Interviewer: The binder, a nanobody, covers a patch of helices, strands and loops on an ArsR family transcriptional regulator from the TACK group.

The target sequence is: MSNSFLENPENEIEVLMGDIVRVLGLLLGRLWLSELCSEVSAFRTSLGRPQDFSEKDLKNAIKRLEDLKIVSVEEGLRATFGAPEQDFLVGLNVAVPIIEFLSKDEDVKRYRLLLKGS

The starting nanobody is: QVQLVESGGGLVQPGGSLRLSCAASRSILRFSRTGWYRQAPGKERESVASHTPFGLKEYADSVKGRFTISRDNAKNTVYLQMNSLKPEDTAVYYCTTREYPTGLVSWGQGTQVTVSS

A model of the two together, with the target as the first chain:
Amino acid sequence: MSNSFLENPENEIEVLMGDIVRVLGLLLGRLWLSELCSEVSAFRTSLGRPQDFSEKDLKNAIKRLEDLKIVSVEEGLRATFGAPEQDFLVGLNVAVPIIEFLSKDEDVKRYRLLLKGS
Amino acid sequence: QVQLVESGGGLVQPGGSLRLSCAASRSILRFSRTGWYRQAPGKERESVASHTPFGLKEYADSVKGRFTISRDNAKNTVYLQMNSLKPEDTAVYYCTTREYPTGLVSWGQGTQVTVSS
Repeated sequence: MSNSFLENPENEIEVLMGDIVRVLGLLLGRLWLSELCSEVSAFRTSLGRPQDFSEKDLKNAIKRLEDLKIVSVEEGLRATFGAPEQDFLVGLNVAVPIIEFLSKDEDVKRYRLLLKGS
Repeated sequence: QVQLVESGGGLVQPGGSLRLSCAASRSILRFSRTGWYRQAPGKERESVASHTPFGLKEYADSVKGRFTISRDNAKNTVYLQMNSLKPEDTAVYYCTTREYPTGLVSWGQGTQVTVSS
């Protein structure tokens, strides 16, 4: 359906939706919900846009992405140092329009340039 | 499984410093949460510090301000700079990674850090 939130977000939830797609794309498509929260925060900080968001807003953004079929969400057990922990695995559904967007996206390009400096 | 080899441990006086290194056998740090755990005799392993692919650093309260985690992605190496060491920091320190795409968890064999007068 529409992916306009990637280029022209209309509100903070749509900005967050775009960040989720970019983070998933950069990290090879799948992250647990707990990890995704951490990585979206780190992504924003690395790009000089440290904007806080709640777990509730993150879940709302994920739900909208799931409704658009851009991501899939599965309950599962995440490996830890100790016992496995219950979590939700969020996976990017691979589609040509998403791949093409990510290949040309300015935030993705900026982040990759920052990695070269490390 | 990736192989992780720790180094840099040793005997140091209180107030001293050590730098631990953890070399990974293949290029995975850009896609892995990497961290340091420690285990003192008779105690359970505890998290010390972690570093995510996008640069988030997390520390246990007991080491915050004294320890710094960093990495060099080109060398597949993670570091733990330990300053102002205390006897309570005495433990075996383990490097660990969890690869995001696969969920695969790997551990090193550990390196001993001893802080003693």

What does that surface offer?

Designer: The target has a hydrophobic area around Leu27 and Phe43, acidic Glu35 and Glu39 beside it, and a loop bearing Phe81. Every structure and binding effect here is computed rather than measured. Numbering runs sequentially along each chain, without an antibody scheme. Each round modifies the best design so far, called the reference.

Interviewer: What comes of Thr52 to Leu with Phe54 to Leu, in CDR2?

Designer: The pair is predicted to diminish binding. Thr52 hydrogen-bonds to target Glu39, while Phe54 nestles among target residues including Leu27, Phe43 and Tyr111. The variant has no reliable pose. Losing either the hydroxyl or the ring could be responsible.

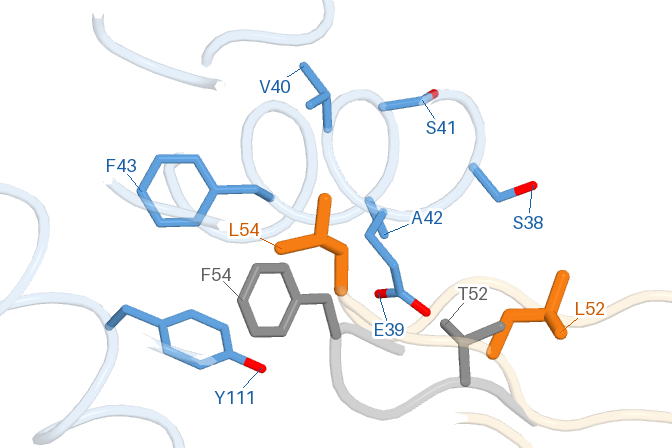
Thr52 to Leu and Phe54 to Leu, overlaid on the reference pose, with old side chains gray, new ones orange and target residues, including Glu39, Phe43 and Tyr111, blue. These views use one predicted model apiece and draw its polar contacts as dashes; the text follows the consensus of the predictions, so the two can differ.

Interviewer: And Glu58 to Pro, also in CDR2?

Designer: This is predicted to boost binding and becomes the reference. Glu58 only grazes target Ser38, and proline makes no consistent contact, so the contacts don't explain the gain.

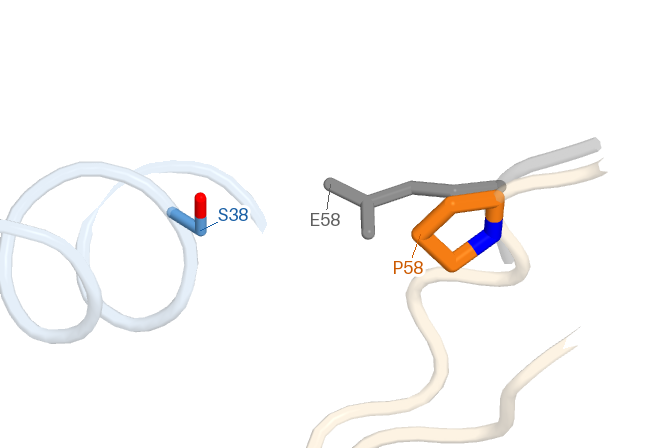
Glu58 to Pro, with target Ser38.

Interviewer: What about Pro53 to Ile in that loop?

Designer: It is predicted to diminish binding sharply. Pro53 rests against target Leu27, and its backbone hydrogen-bonds to target Tyr111. The variant cannot be placed confidently; perhaps a side chain that branches so near the backbone fits poorly.

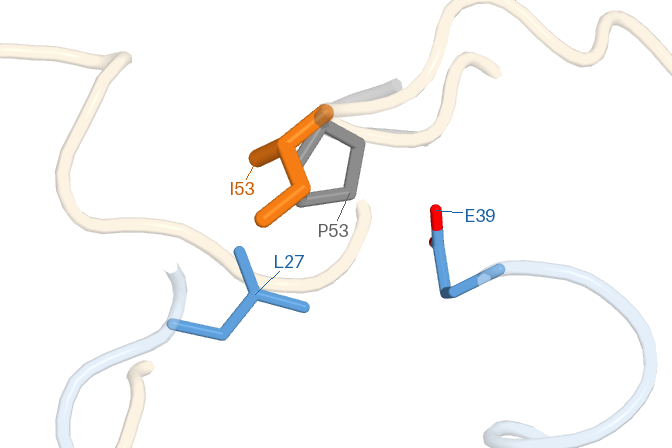
Pro53 to Ile, overlaid on the reference pose, with target Leu27 and Glu39.

Interviewer: How do Arg33 to Ile in CDR1 and Tyr100 to Thr in CDR3 fare together?

Designer: Predicted binding is essentially unchanged, so the reference stays. Tyr100 touches target Leu27, Leu31 and Glu35 and hydrogen-bonds to Glu39; threonine keeps only Leu31. Arg33 has no stable contact, and isoleucine merely brushes target Glu35 and Phe81. New packing by binder Arg98 on target Ala79 and Phe81 may compensate.

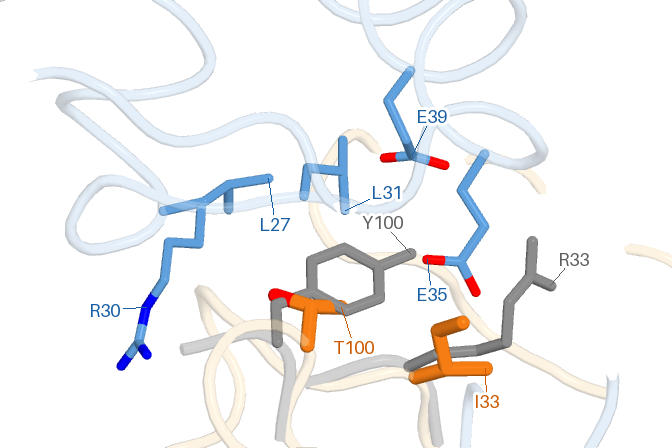
Arg33 to Ile and Tyr100 to Thr, with target Leu27, Leu31, Glu35 and Glu39.

Interviewer: What does Pro101 to Leu do in CDR3?

Designer: It is predicted to diminish binding greatly. Pro101 lies against target Leu28, with a backbone hydrogen bond to target Arg30. No dependable pose emerges for leucine, suggesting that proline's rigidity helps shape the loop.

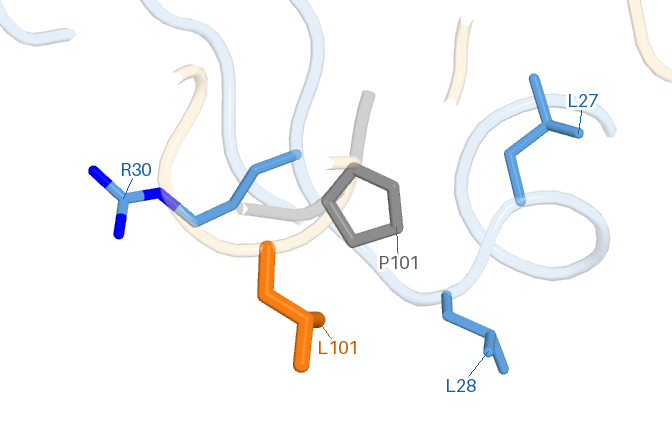
Pro101 to Leu, with target Leu27, Leu28 and Arg30.

Interviewer: And Tyr100 to Leu?

Designer: That substitution is predicted to diminish binding. Leucine cannot reproduce tyrosine's hydrogen bond to target Glu39, but the pose is uncertain, and the threonine variant loses that bond too, so this is at most a partial explanation.

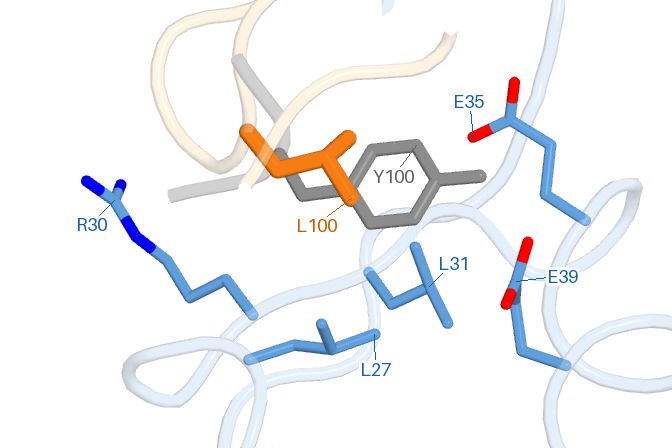
Tyr100 to Leu, with target Leu27, Leu31, Glu35 and Glu39.

Interviewer: What about Tyr100 to Arg?

Designer: Arginine is predicted to diminish binding severely. A positive charge might seem suited to tyrosine's acidic neighbours, target Glu35 and Glu39, yet no convincing pose results. Nearby opposite charges apparently aren't enough.

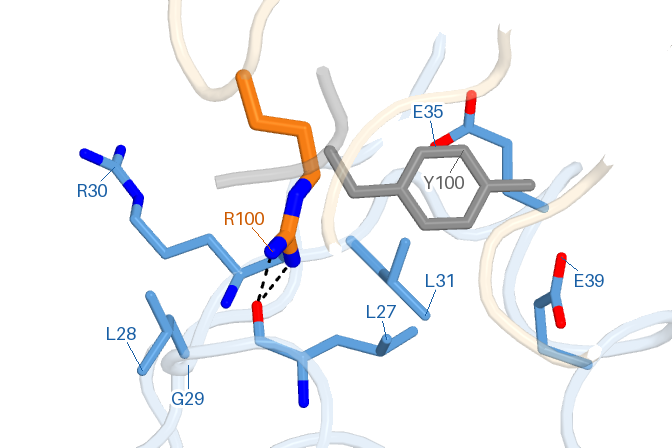
Tyr100 to Arg, with target Leu27, Arg30, Glu35 and Glu39.

Interviewer: What happens when Pro53 to Ala accompanies Tyr100 to Ser?

Designer: Together they are predicted to boost binding, and both carry forward. Ala53 still touches target Leu27, while its backbone hydrogen bond moves from target Tyr111 to Glu39. Ser100 gives up tyrosine's contacts, but binder Arg33 gains a hydrogen bond to target Ser38. Smaller side chains may let the loops resettle, though neither substitution can be credited alone.

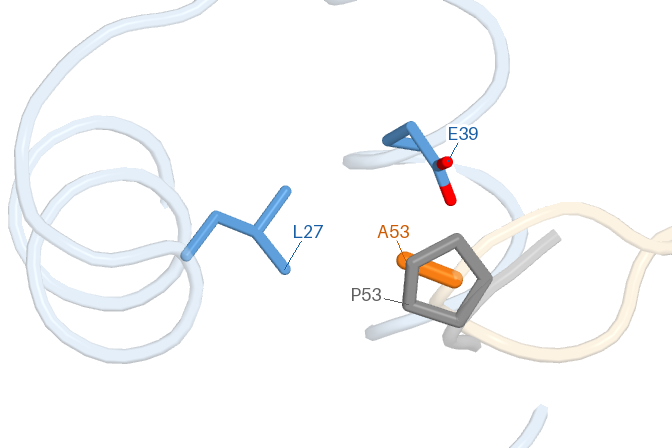
Pro53 to Ala, with target Leu27 and Glu39.

Interviewer: How about Phe31 to Tyr in CDR1 with Arg98 to Tyr in CDR3?

Designer: This round is predicted to diminish binding markedly. Either ring at 31 touches target Leu28. Tyr98 reaches target Ala79 and Phe81 but forfeits arginine's salt bridge to target Glu35, a plausible cost that the pair doesn't isolate.

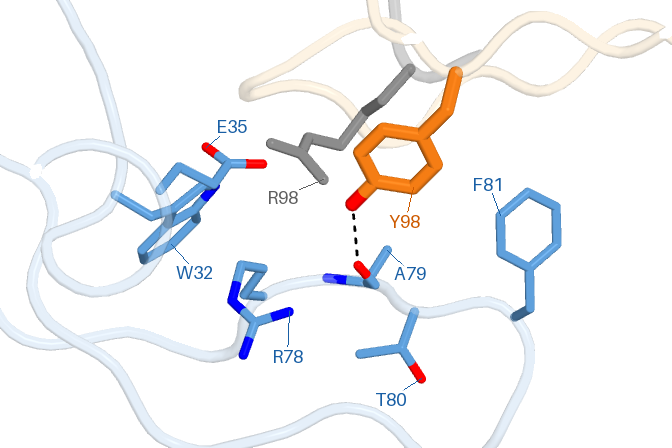
Arg98 to Tyr, with target Glu35, Arg78, Ala79 and Phe81.

Interviewer: And Pro101 to Val?

Designer: Valine is predicted to diminish binding greatly. In this reference, Pro101 sits against target Arg30 and Trp32, its backbone hydrogen-bonding to the latter. Like leucine, valine leaves the pose unresolved, so hydrophobicity seems no replacement for proline's ring.

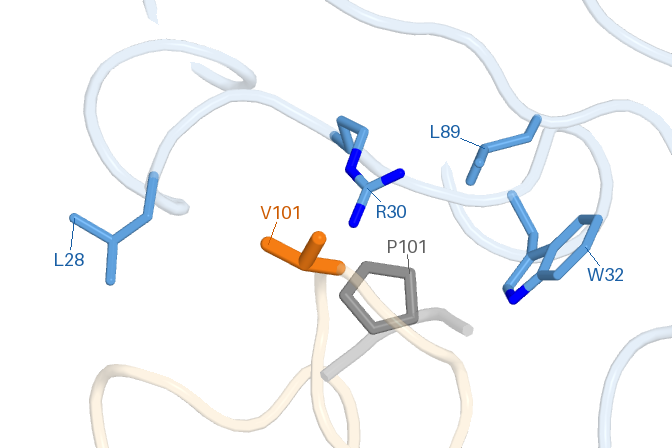
Pro101 to Val, overlaid on the reference pose, with target Arg30 and Trp32.

Interviewer: What follows from Ala53 to Leu?

Designer: It is predicted to diminish binding substantially. Leucine retains contact with target Leu27, but the backbone hydrogen bond switches from target Glu39 back to Tyr111, and binder Arg33 loses target Ser38. Its shape may disturb the surrounding polar contacts.

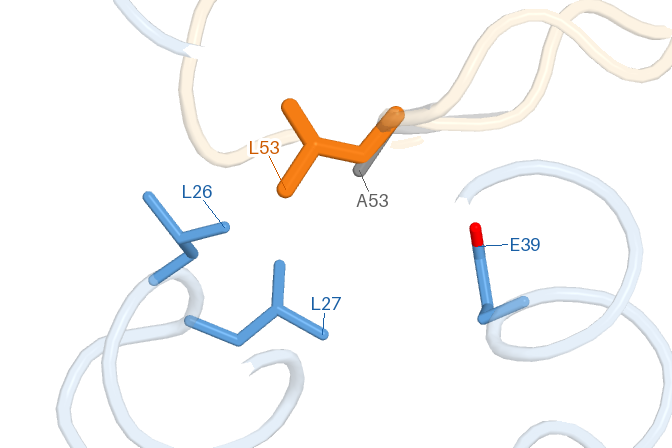
Ala53 to Leu, with target Leu26, Leu27 and Glu39.

Interviewer: And Val105 to Glu, in CDR3?

Designer: That is predicted to diminish binding steeply. Valine covers target Ala79 and Thr80, whereas glutamate keeps only Ala79, and binder Pro101 loses its hydrogen bond to target Trp32. A charge is probably costly at this packing site.

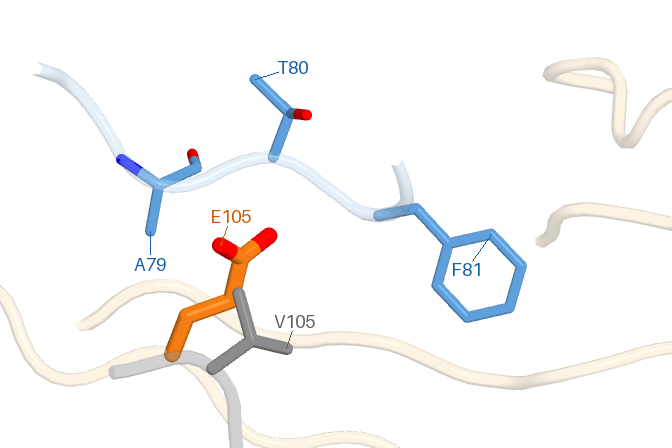
Val105 to Glu, with target Ala79, Thr80 and Phe81.

Interviewer: How does Leu56 to Ile fare in CDR2?

Designer: Although conservative, it is predicted to diminish binding strongly. Leucine skims target Ser38 and Ala42, and isoleucine packs against Ala42. That small difference doesn't account for the drop.

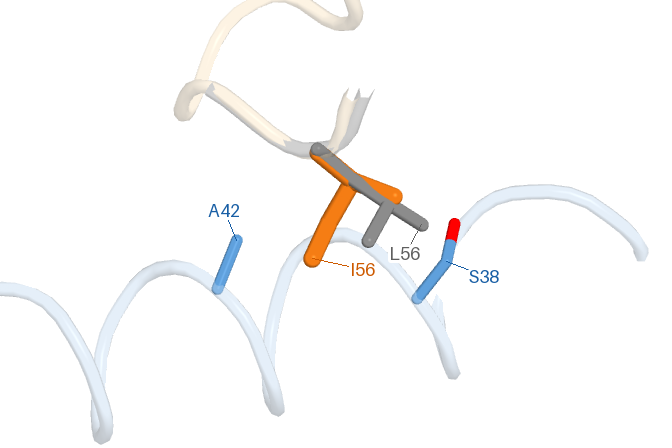
Leu56 to Ile, with target Ser38 and Ala42.

Interviewer: What about Arg33 to Tyr?

Designer: The substitution is predicted to diminish binding sharply. Arg33 hydrogen-bonds to target Ser38, and the variant has no trustworthy placement. A stiff ring may be unable to match arginine's flexible reach.

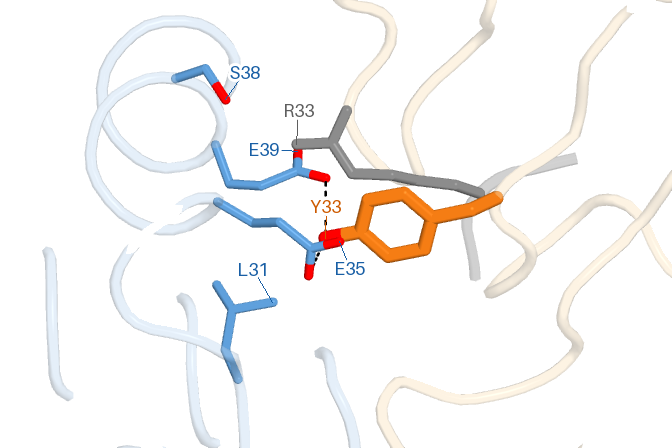
Arg33 to Tyr, with target Glu35, Ser38 and Glu39.

Interviewer: And Ala53 to Tyr?

Designer: Tyrosine is predicted to boost binding, giving a new reference. It preserves alanine's contact with target Leu27 and backbone hydrogen bond to Glu39, and adds packing against target Leu31 and Glu39. Binder Arg33 trades target Ser38 for a salt bridge with Glu39. The flat ring may fill space vacated by binder Tyr100 in a way leucine cannot.

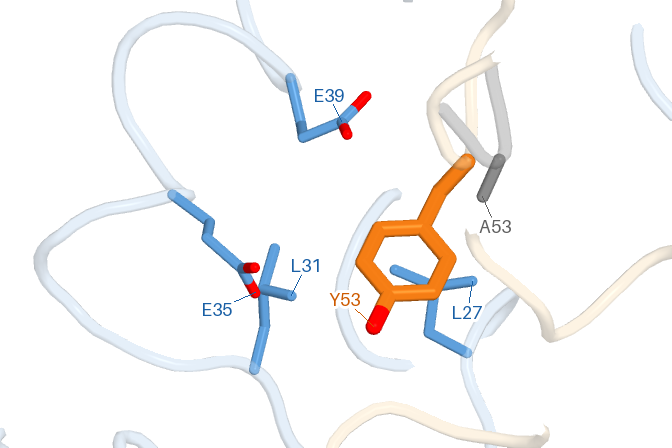
Ala53 to Tyr, with target Leu27, Leu31, Glu35 and Glu39.

Interviewer: What does Tyr53 to Asp do?

Designer: It is predicted to diminish binding severely. No pose is secure, but the likely problems are losing the ring against target Leu27 and Leu31 and putting a negative charge near target Glu39.

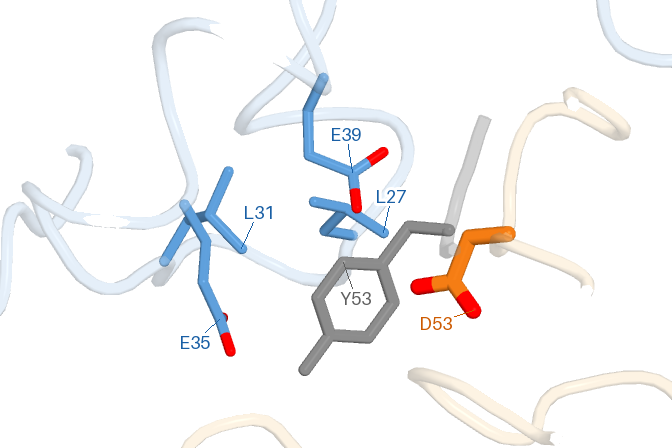
Tyr53 to Asp, with target Leu27, Leu31, Glu35 and Glu39.

Interviewer: How about Thr97 to Gly with Arg98 to His, in CDR3?

Designer: They are predicted to diminish binding greatly. Thr97 only brushes target Phe81, but Arg98 forms a salt bridge with target Glu35 and hydrogen-bonds to the backbone of target Ala79. Neither replacement holds a contact, and the pose shifts. Lost charge and glycine's flexibility could both contribute.

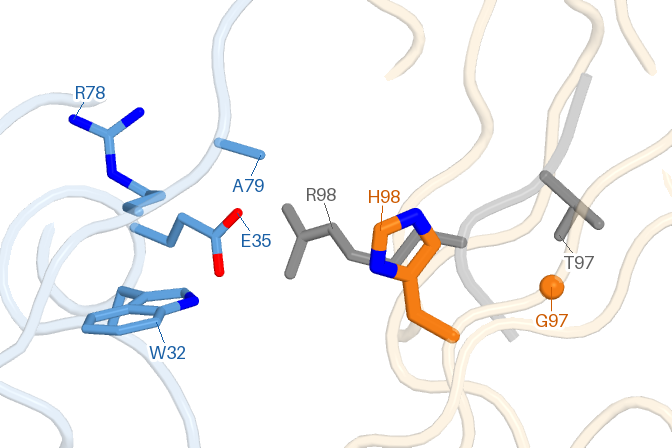
Thr97 to Gly and Arg98 to His, with target Glu35, Arg78 and Ala79.

Interviewer: And Thr102 to Ser, in the same loop?

Designer: This is predicted to diminish binding markedly. Threonine hydrogen-bonds to target Arg30 and lies against it and Leu89; serine makes no lasting contact. The methyl group probably provides packing and orients the hydroxyl.

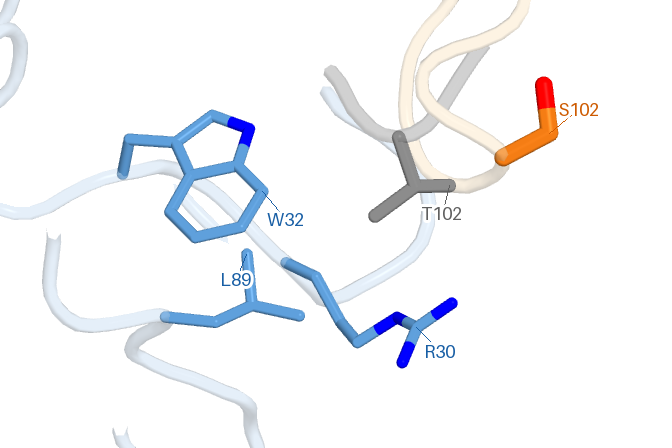
Thr102 to Ser, with target Arg30, Trp32 and Leu89.

Interviewer: What about Arg98 to Tyr by itself?

Designer: Alone, it is predicted to diminish binding strongly. Tyrosine keeps the hydrogen bond to target Ala79's backbone but loses the salt bridge to Glu35, and binder Arg33 loses its bridge to target Glu39. Arginine's charge thus appears valuable despite the like charge of target Arg78 nearby.

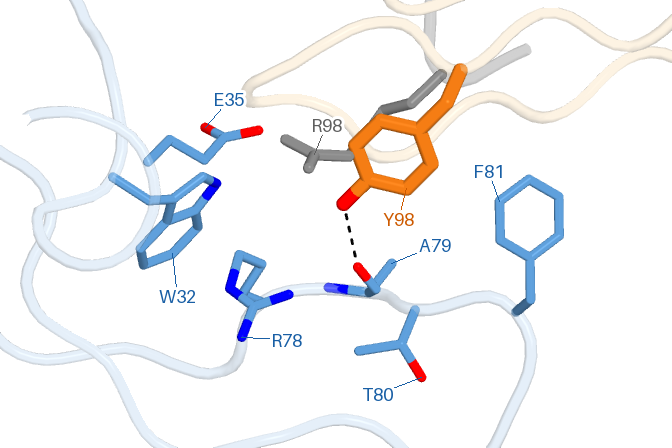
Arg98 to Tyr, with target Trp32, Glu35, Arg78 and Ala79.

Interviewer: Which design comes out best overall?

Designer: The one carrying Pro53 to Tyr, Glu58 to Pro and Tyr100 to Ser. Together these are predicted to boost binding greatly over the start, with moderate confidence in the modelled interface.

Its sequence is: QVQLVESGGGLVQPGGSLRLSCAASRSILRFSRTGWYRQAPGKERESVASHTYFGLKPYADSVKGRFTISRDNAKNTVYLQMNSLKPEDTAVYYCTTRESPTGLVSWGQGTQVTVSS

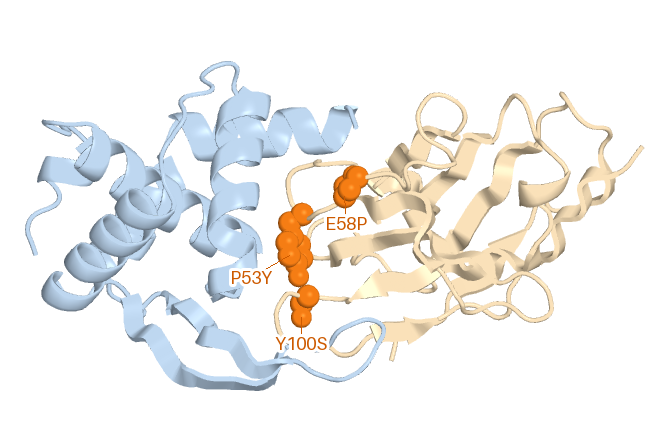
The final complex, with the target pale blue, the binder pale orange and side chains that differ from the start as orange spheres.

Interviewer: So what does this target want from a binder?

Designer: The predictions favor aromatic rings against the helical surface around target Leu27: binder Tyr53 and probably Phe54, which is only changed in a pair. They favor arginines at binder 33 and 98, facing target Glu35 and Glu39. In CDR3, they favor Pro101 and Thr102 along the target's strands, and nonpolar Val105 against its Phe81 loop. Binder Leu56 and Pro58 are preferred for unclear reasons, while small Ser100 is supported only in combination.

They argue against branched aliphatic side chains at binder 53, acids at 53 or 105, leucine or arginine at 100, and giving up Pro101 or Arg98. Even conservative substitutions at 56 and 102 carry large predicted costs.